Scientist: The target is the DNA-binding protein Fis from Buchnera aphidicola subsp. Schizaphis graminum: MSEESMDTGFLVINTKDKQDKTVKKPLRILIKKSLENYFLHLDKSQCVSNLYQLVLSELEQPLLDIIMQHTRGNQTRAASIMGINRSTLRKKLKRYGMN

The starting design is a 94-residue minibinder: SKLERQVKKVKKLRKKNKKIIKKKLKKAKSEDEINGLEAGAYLSYRVLKGAEKGKALETIRKEIRIYKKFAKEGGSKIVAKYAIKYLRKFEKIL

This is the structural model for those sequences.
Amino acid sequence: MSEESMDTGFLVINTKDKQDKTVKKPLRILIKKSLENYFLHLDKSQCVSNLYQLVLSELEQPLLDIIMQHTRGNQTRAASIMGINRSTLRKKLKRYGMN
Amino acid sequence: SKLERQVKKVKKLRKKNKKIIKKKLKKAKSEDEINGLEAGAYLSYRVLKGAEKGKALETIRKEIRIYKKFAKEGGSKIVAKYAIKYLRKFEKIL
């Protein structure tokens, strides 16, 4: 039995299929599908760079937004929940214009 | 357009608030005051995002309700006071 079979609920999200039915899928599957679609729609002449930062920012922005909302703007509590130090949190907030 | 004018007003006030909050944070001495000022900065960002969707007033009123509930449920009244103060600044210009 793998750790993913224990269903934490955190990284399982609801999506809708073509029949508008809610379907639960692991977040990692949705990220993979998004990236597959991104590469399918690339013009062959386009140069792909900084993909790691592109993908990372897609995760960090909603994470920061939700945690800051949950802590009502309390940076100390937000950093604690994220498991990062406050100075790192402040740099990330500044990077995304959330300060 | 009307949306663009509201977004411009919100952007201008947010920039002003960032300057004021930065100065006040240098002098803040209590954790509640710091948290309230930081909440004010974050809420200014939230109002801007609401304004870009044509929902600035809706966003402001929702956040005010949240902070009033926070204070009623035992949260810091100082933090709530700072947060609501900055939200009402946006309400006045809209």
């Amino acid at each position: 039995m793998s750790e993913e079979s224990m269903d934490t609920g955190f990284l399982v999200i609801n999506t809708k299929d073509k029949q508008d039915k809610t379907v639960k899928k692991p977040l990692r599957i949705l990220i993979k599908k998004s990236l597959e679609n991104y590469f399918l729609h690339l013009d062959k002449s386009q140069c792909v760079s900084n993909l790691y930062q592109l993908v990372l920012s897609e995760l960090e922005q909603p994470l920061l937004d939700i945690i800051m909302q949950h802590t009502r703007g309390n940076q100390t509590r937000a950093a604690s929940i994220m498991g990062i130090n406050r100075s790192t949190l402040r740099k990330k907030l500044k990077r995304y214009g959330m300060n | 357009s009307k949306l663009e004018r509201q977004v411009k007003k919100v952007k201008k006030l947010r920039k002003k608030n960032k300057k004021i909050i930065k100065k006040k944070l240098k002098k803040a001495k209590s954790e509640d005051e710091i948290n309230g000022l930081e909440a004010g900065a974050y809420l200014s960002y939230r109002v801007l995002k609401g304004a870009e969707k044509g929902k600035a007033l809706e966003t402001i009123r929702k956040e005010i309700r949240i902070y009033k509930k926070f204070a009623k449920e035992g949260g810091s009244k100082i933090v709530a006071k700072y947060a609501i103060k900055y939200l009402r600044k946006f309400e006045k210009i809209l």

Which part of Fis are we discussing?

Colleague: The site includes the target's helical residues Gln61, Asp65, Ile66, Met68, Gln69, Gln75 and Tyr96, the loop from Arg72 to Asn74, and the tail from Gly97 to Asn99. All structures and binding changes here are computed, not measured. Each mutant is compared with the template, the best design so far. Initially that is the starting design, which has no reliable placement on Fis.

Scientist: Is it true that Glu38Asn would leave binding unaffected?

Colleague: No, predicted binding drops. Position 38 is in the binder's second helix, but neither version docks convincingly, so contacts cannot explain the drop.

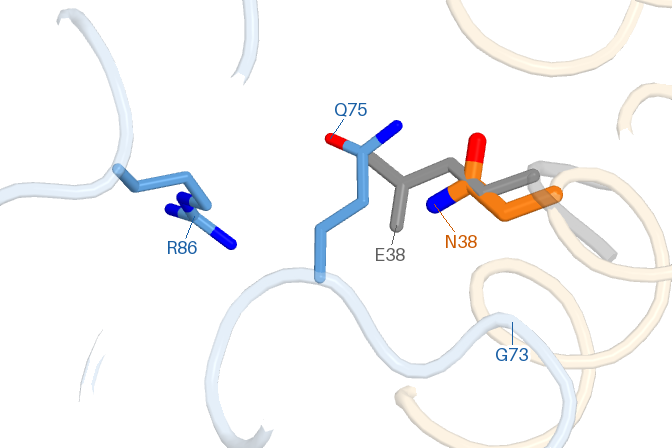
Glu38Asn, with the old side chain gray, the new one orange, and target Gly73, Gln75 and Arg86 blue. In every panel, a dashed line is a polar contact in that particular model; the discussion ignores those that don't recur across predictions.

Scientist: Does Ala41Gln make this a weaker binder?

Colleague: No, predicted binding is about the same. A longer, polar side chain on helix 2 leaves the placement uncertain, and the template stays.

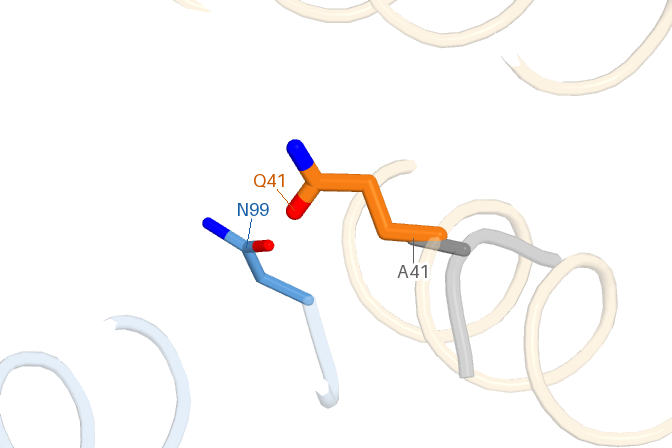
Ala41Gln with target Asn99.

Scientist: Briefly: Arg14Lys and binding?

Colleague: Essentially no predicted effect. The swap preserves a positive charge on helix 1, yields no dependable pose, and is not kept.

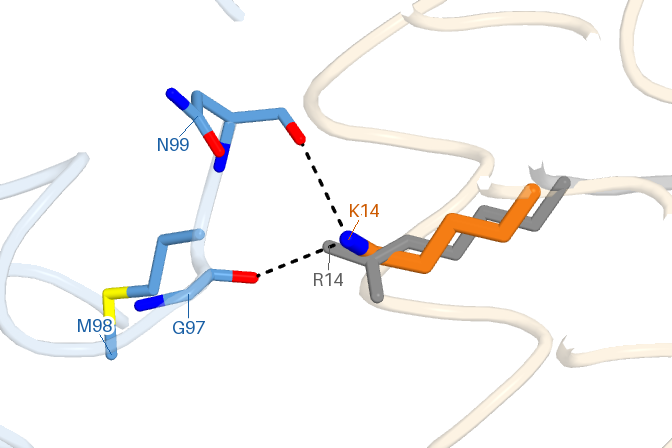
Arg14Lys with target Gly97, Met98 and Asn99.

Scientist: Would Glu38Asn, Tyr42His, Ile66Val and Phe70Trp together leave binding unaffected?

Colleague: No, predicted binding rises greatly, and this mutant becomes the template. A defined pose now appears. On helix 2, Asn38 rests against target Gly73 and Gln75, while His42 hydrogen-bonds to the side chain and backbone of target Asp65 and lies against Met68 and Gln69. On helix 3, Trp70 leans on target Arg72, which Val66 only grazes.

Histidine can donate a hydrogen bond to a carboxylate, and tryptophan offers arginine a broad aromatic face, so both plausibly suit this surface. Still, the gain belongs to the set. Notice that Glu38Asn is unfavorable alone, yet forms part of a favorable combination.

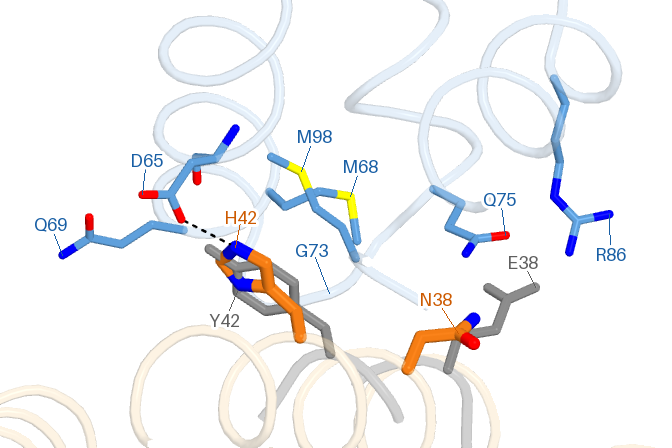
Tyr42His and Glu38Asn with target residues including Asp65, Met68, Gln69, Gly73 and Gln75.

Scientist: Do Glu31His, Asn35Trp, Tyr45His and Val79Gln make it a weaker binder?

Colleague: Yes, much weaker in the prediction. In the template's helix 2, Asn35 meets target Asn74, Tyr45 covers target Met98, and Glu31 has no lasting contact. Val79, on helix 4, brushes target Arg72. The mutant loses its defined pose. Tryptophan may crowd the loop, or histidine may cover the methionine poorly, but these effects are not separated.

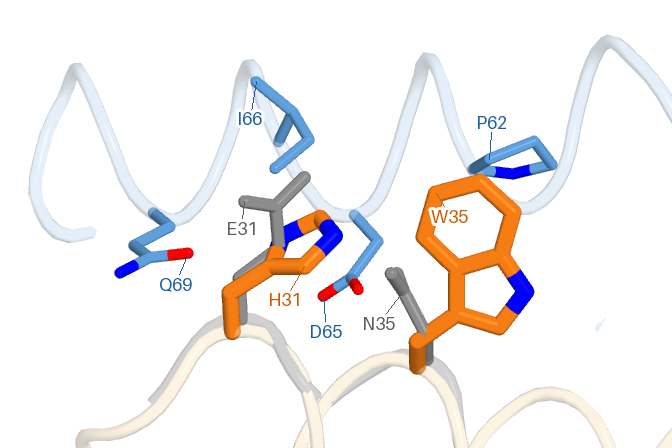
Asn35Trp and Glu31His, with the old binder overlaid on the new pose, beside target Pro62, Asp65, Ile66 and Gln69.

Scientist: In short, what do Arg14Leu, Lys18Gln and Arg46Gln do to binding?

Colleague: They are predicted to impair it severely. In the template, Arg14 and Lys18 reach from helix 1 to hydrogen-bond with the target's tail. Arg46, on helix 2, forms a salt bridge with target Asp65 and a hydrogen bond with Gln69. The mutant cannot be placed reliably. Each mutation removes a positive charge, suggesting that charge pairing helps hold the pose.

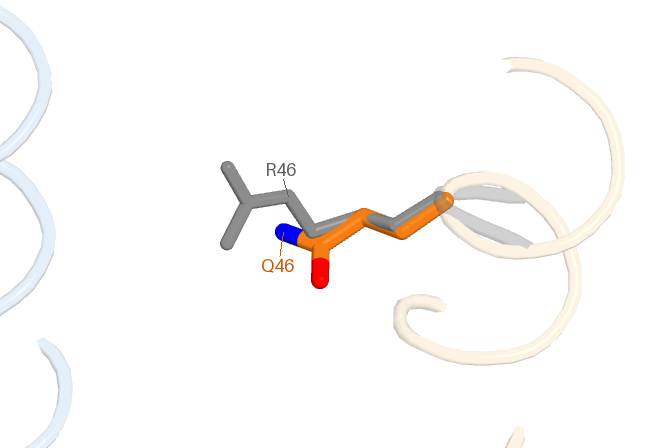
Arg46Gln, with the old binder overlaid on the new pose and no target residue near enough to draw.

Scientist: Is binding unaffected by Lys8Arg, His42Tyr, Trp70Phe and Lys89Glu?

Colleague: No, it is predicted to drop. Binder positions 8 and 89, on helices 1 and 4, stay off the interface. Tyr42 keeps the hydrogen bonds to target Asp65 but no longer nestles against it, and Phe70 still meets target Arg72. Binder Asn38 loses target Gly73, and Arg46 loses its hydrogen bond to target Gln69, although Tyr45 gains target Gly97 and Tyr67 bonds to the loop backbone. Ring size at 42 and 70 may matter for fit even when the partners stay the same.

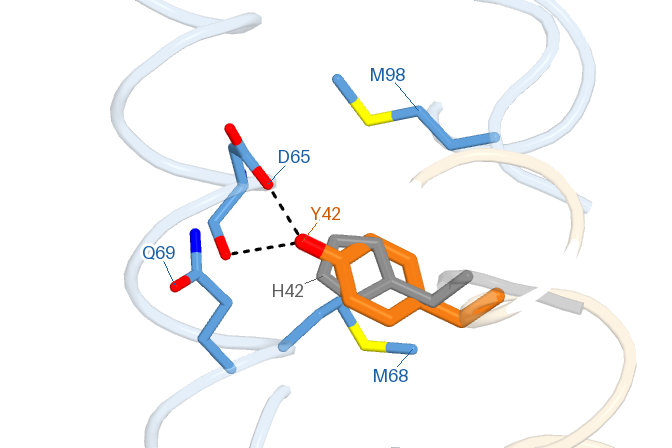
His42Tyr with target Asp65, Met68, Gln69 and Met98.

Scientist: Does Trp70Gln weaken the binder?

Colleague: Yes, predicted binding is far weaker. Trp70 lies against target Arg72, and with glutamine there no trustworthy pose remains. This single mutation isolates the position's importance. The likely reason is that a flexible amide cannot replace an aromatic surface against arginine.

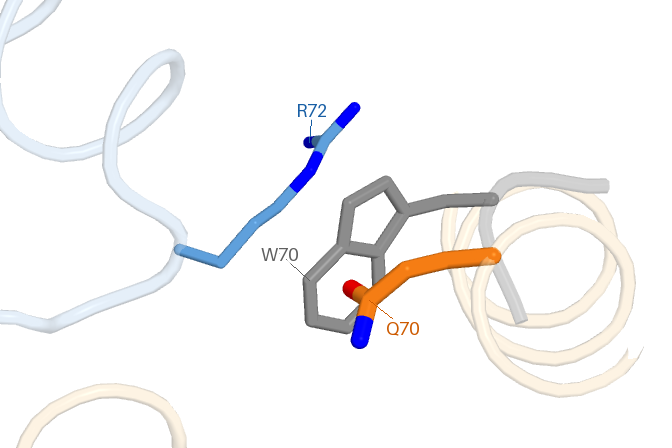
Trp70Gln with target Arg72.

Scientist: Briefly: Lys18Arg, Asp32Glu, Asn38Gln and His42Tyr?

Colleague: They greatly impair predicted binding. Arg18 keeps a hydrogen bond to target Asn99 but loses the packing, and position 32 on helix 2 stays out of contact. Gln38 hydrogen-bonds to target Gln75 but leaves Gly73. Tyr42 still bonds to target Asp65, trading its packing there for Met98. Binder Asn35 loses target Asn74, while Tyr45 and Tyr67 again gain contacts. The longer side chains may spoil the fit along the loop, despite the added hydrogen bonds.

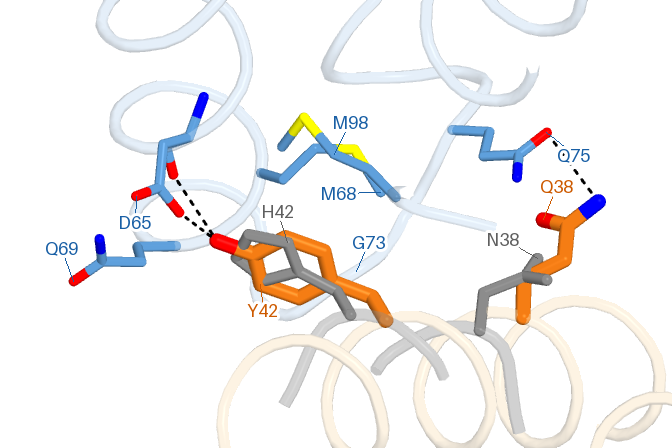
His42Tyr and Asn38Gln with target Asp65, Met68, Gln69, Gly73, Gln75 and Met98.

Scientist: Would Lys18Thr, Arg46His, Glu63Thr and Trp70Asp leave binding as it is?

Colleague: No, computed binding falls sharply, and the placement becomes uncertain. Glu63, on helix 3, only skims target Gln69, but the other replaced residues engage target Asn99, Asp65 and Arg72. Aspartate might seem a natural partner for that arginine, yet it lacks an aromatic face. Given Trp70Gln, that loss could suffice, though the other mutations may contribute.

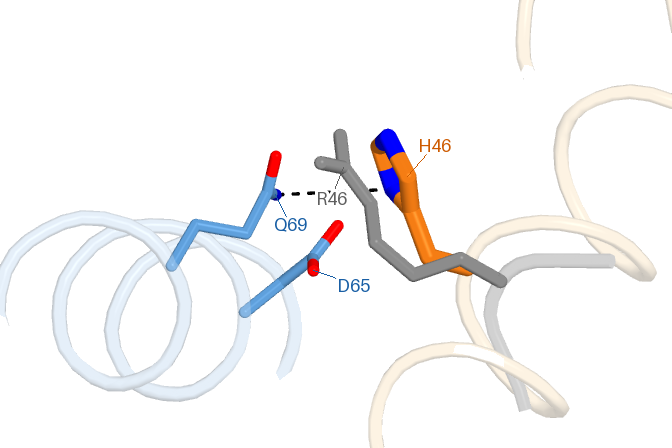
Arg46His with target Asp65 and Gln69.

Scientist: Does Val79Thr make it a weaker binder?

Colleague: No, it is predicted to be stronger, and it becomes the template. Threonine resembles valine in size but adds a hydroxyl, and either residue only brushes target Arg72 from helix 4. The gains appear on helix 2: Asn35 reaches target Gly73, His42 reaches target Met98, and Tyr45 reaches target Gly97. The benefit therefore seems indirect, perhaps a small change in how the binder sits.

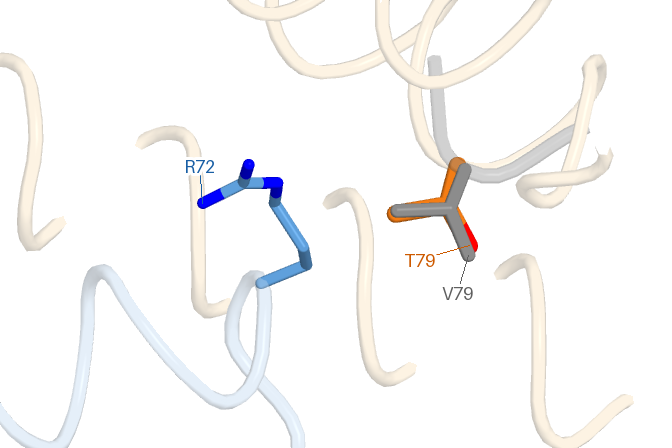
Val79Thr with target Arg72.

Scientist: How do Lys24Glu, Leu25Lys and Thr59Val affect binding?

Colleague: Badly, with a large predicted loss. Positions 24 and 25 on helix 1 and 59 on helix 3 have no persistent target contact before or after. Yet binder Arg14 and Lys18 lose hydrogen bonds to target Gly97 and Asn99, and Asn38 leaves target Gln75. New contacts from Ala39 to target Arg72 and Lys49 to target Gln61 apparently do not compensate. Why these shifts arise is unclear.

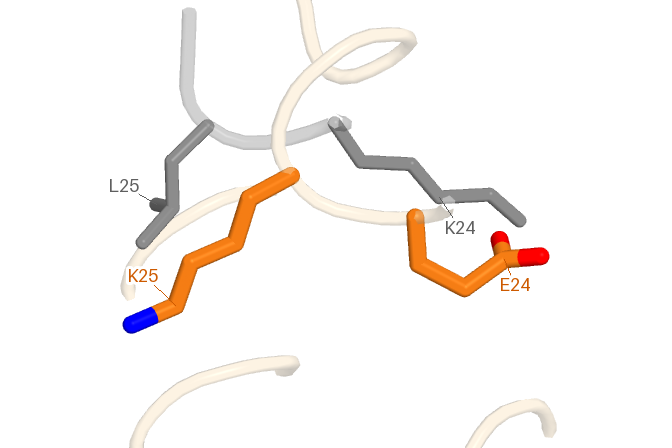
Lys24Glu and Leu25Lys, with no target residue near enough to draw.

Scientist: Is it true that Asn35Ser, Ala41Tyr and Tyr45Leu would make no difference?

Colleague: No, expected binding drops steeply. In the template, Asn35 lies along target Gly73 and Asn74, Ala41 against target Asn99, and Tyr45 across target Asp65, Gly97 and Met98. The mutant has no convincing pose. Serine and leucine may offer too little surface, while tyrosine may crowd the place of a small alanine.

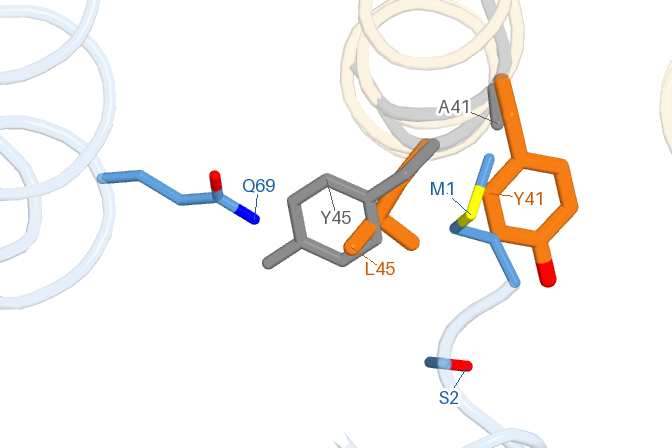
Tyr45Leu and Ala41Tyr, with the old binder overlaid on the new pose, beside target Met1, Ser2 and Gln69.

Scientist: Do Leu3Val, Ile34Val, Lys49Gln and Thr59Val weaken binding?

Colleague: No, predicted binding is about unchanged, and the template stays. These positions, spread over the first three helices, make no sustained target contact in either version, though binder Tyr45 loses target Gly97. Thr59Val is tolerated in this company, so it is a less likely cause of the earlier loss.

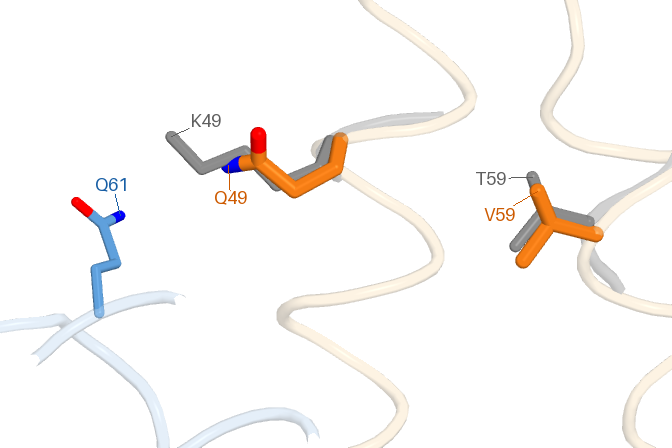
Lys49Gln and Thr59Val with target Gln61.

Scientist: Briefly: Lys8Arg, Leu25Lys and Phe90Tyr?

Colleague: They slightly improve predicted binding, and all are carried into the template. Positions 8 and 25 on helix 1 and 90 on helix 4 remain off the interface, so contacts do not explain the gain. With Leu25Lys tolerated here, suspicion for the earlier loss falls on Lys24Glu or on that particular combination.

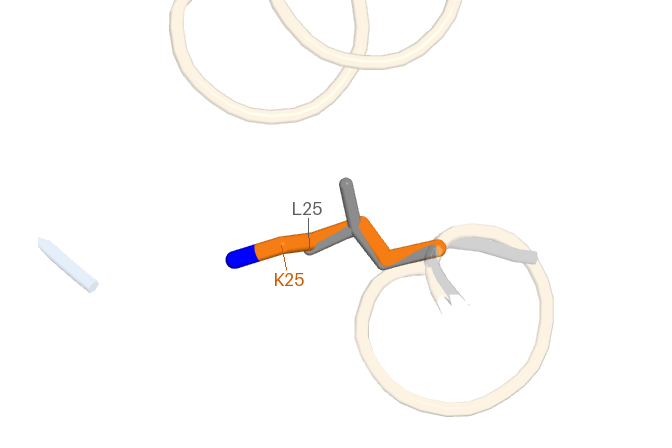
Leu25Lys, with no target residue near enough to draw.

Scientist: Would Asn38Phe, His42Phe and Lys53Glu leave binding unaffected?

Colleague: No, modelled binding falls a long way. Phe38 keeps target Gln75 but loses Gly73. Phe42 has the same neighbors as histidine but loses the hydrogen bonds to target Asp65. Position 53, also on helix 2, stays out of contact. Binder Asn35, Ala41 and Tyr45 lose some packing, while Arg14, Lys18 and Tyr67 gain contacts. Covering a carboxylate without giving it a hydrogen-bond donor is a plausible cost.

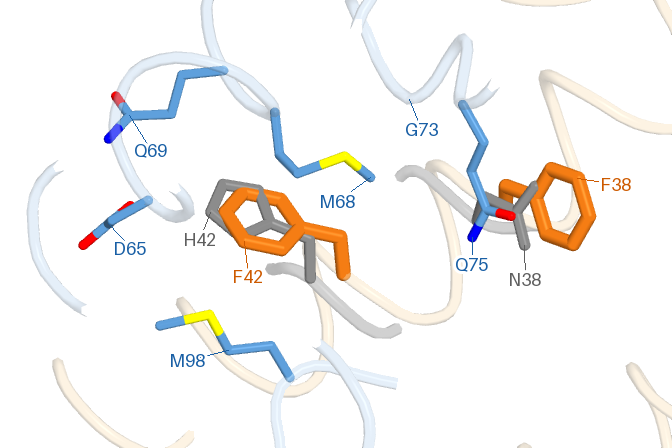
His42Phe and Asn38Phe with target Asp65, Met68, Gln69, Gly73, Gln75 and Met98.

Scientist: Do Glu31Leu, Asn35Gln and Ala41Trp make it a weaker binder?

Colleague: Yes, far weaker by prediction. Leu31 gives up a glancing contact with target Asn74. Gln35 keeps the loop contacts and adds hydrogen bonds to the backbone of target Thr71 and Arg72. Trp41 keeps target Asn99 and adds packing and a backbone hydrogen bond with Met98. However, His42 loses target Met98, Tyr45 loses target Gly97, and Arg46 loses its packing against target Gln69. The larger residues may win local contacts at the expense of the rest of helix 2.

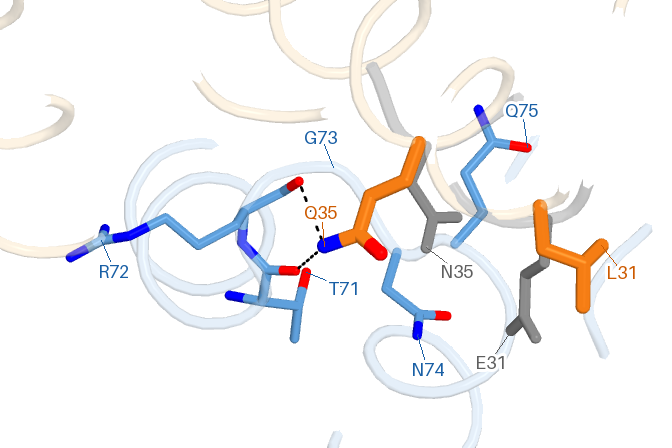
Asn35Gln and Glu31Leu with target Thr71, Arg72, Gly73, Asn74 and Gln75.

Scientist: Which design comes out best overall?

Colleague: The one carrying Lys8Arg, Leu25Lys, Glu38Asn, Tyr42His, Ile66Val, Phe70Trp, Val79Thr and Phe90Tyr. It is predicted to bind far better than the start, with moderate confidence in its interface. Its sequence is: SKLERQVRKVKKLRKKNKKIIKKKKKKAKSEDEINGLNAGAHLSYRVLKGAEKGKALETIRKEIRVYKKWAKEGGSKITAKYAIKYLRKYEKIL

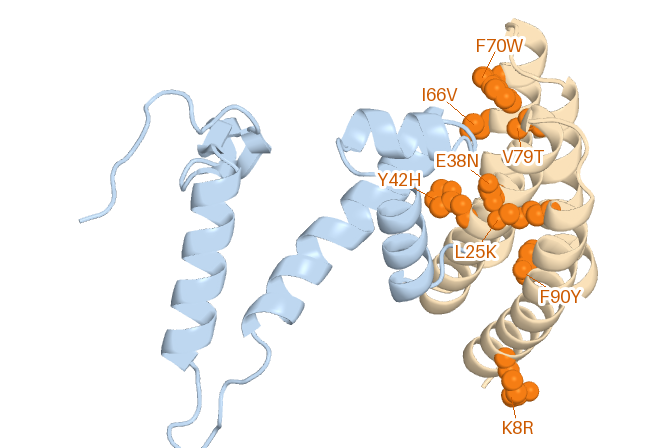
The final complex, with the target pale blue, the binder pale orange, and side chains that differ from the start as orange spheres.

Scientist: So what does Fis want from a binder?

Colleague: The predictions favor a closely fitted helix 2 that offers target Asp65 a compact hydrogen-bonding ring, His42, and a positive partner, Arg46. They favor short amides, Asn35 and Asn38, beside target Gly73 to Gln75. The target's tail is met by a small Ala41, an aromatic Tyr45 and a hydrogen bond from Arg14. On helix 3, Tyr67 and Trp70 supply aromatic surface for target Arg72, and threonine is preferred to valine at binder position 79.

The evidence is most direct for Trp70 and Thr79, since the other preferences rest on grouped mutations or modelled contacts. The predictions argue against losing the aromatic ring at 70, stripping positive charges from the interface, replacing His42 or Tyr45, and enlarging 35, 38 or 41, even when doing so adds hydrogen bonds.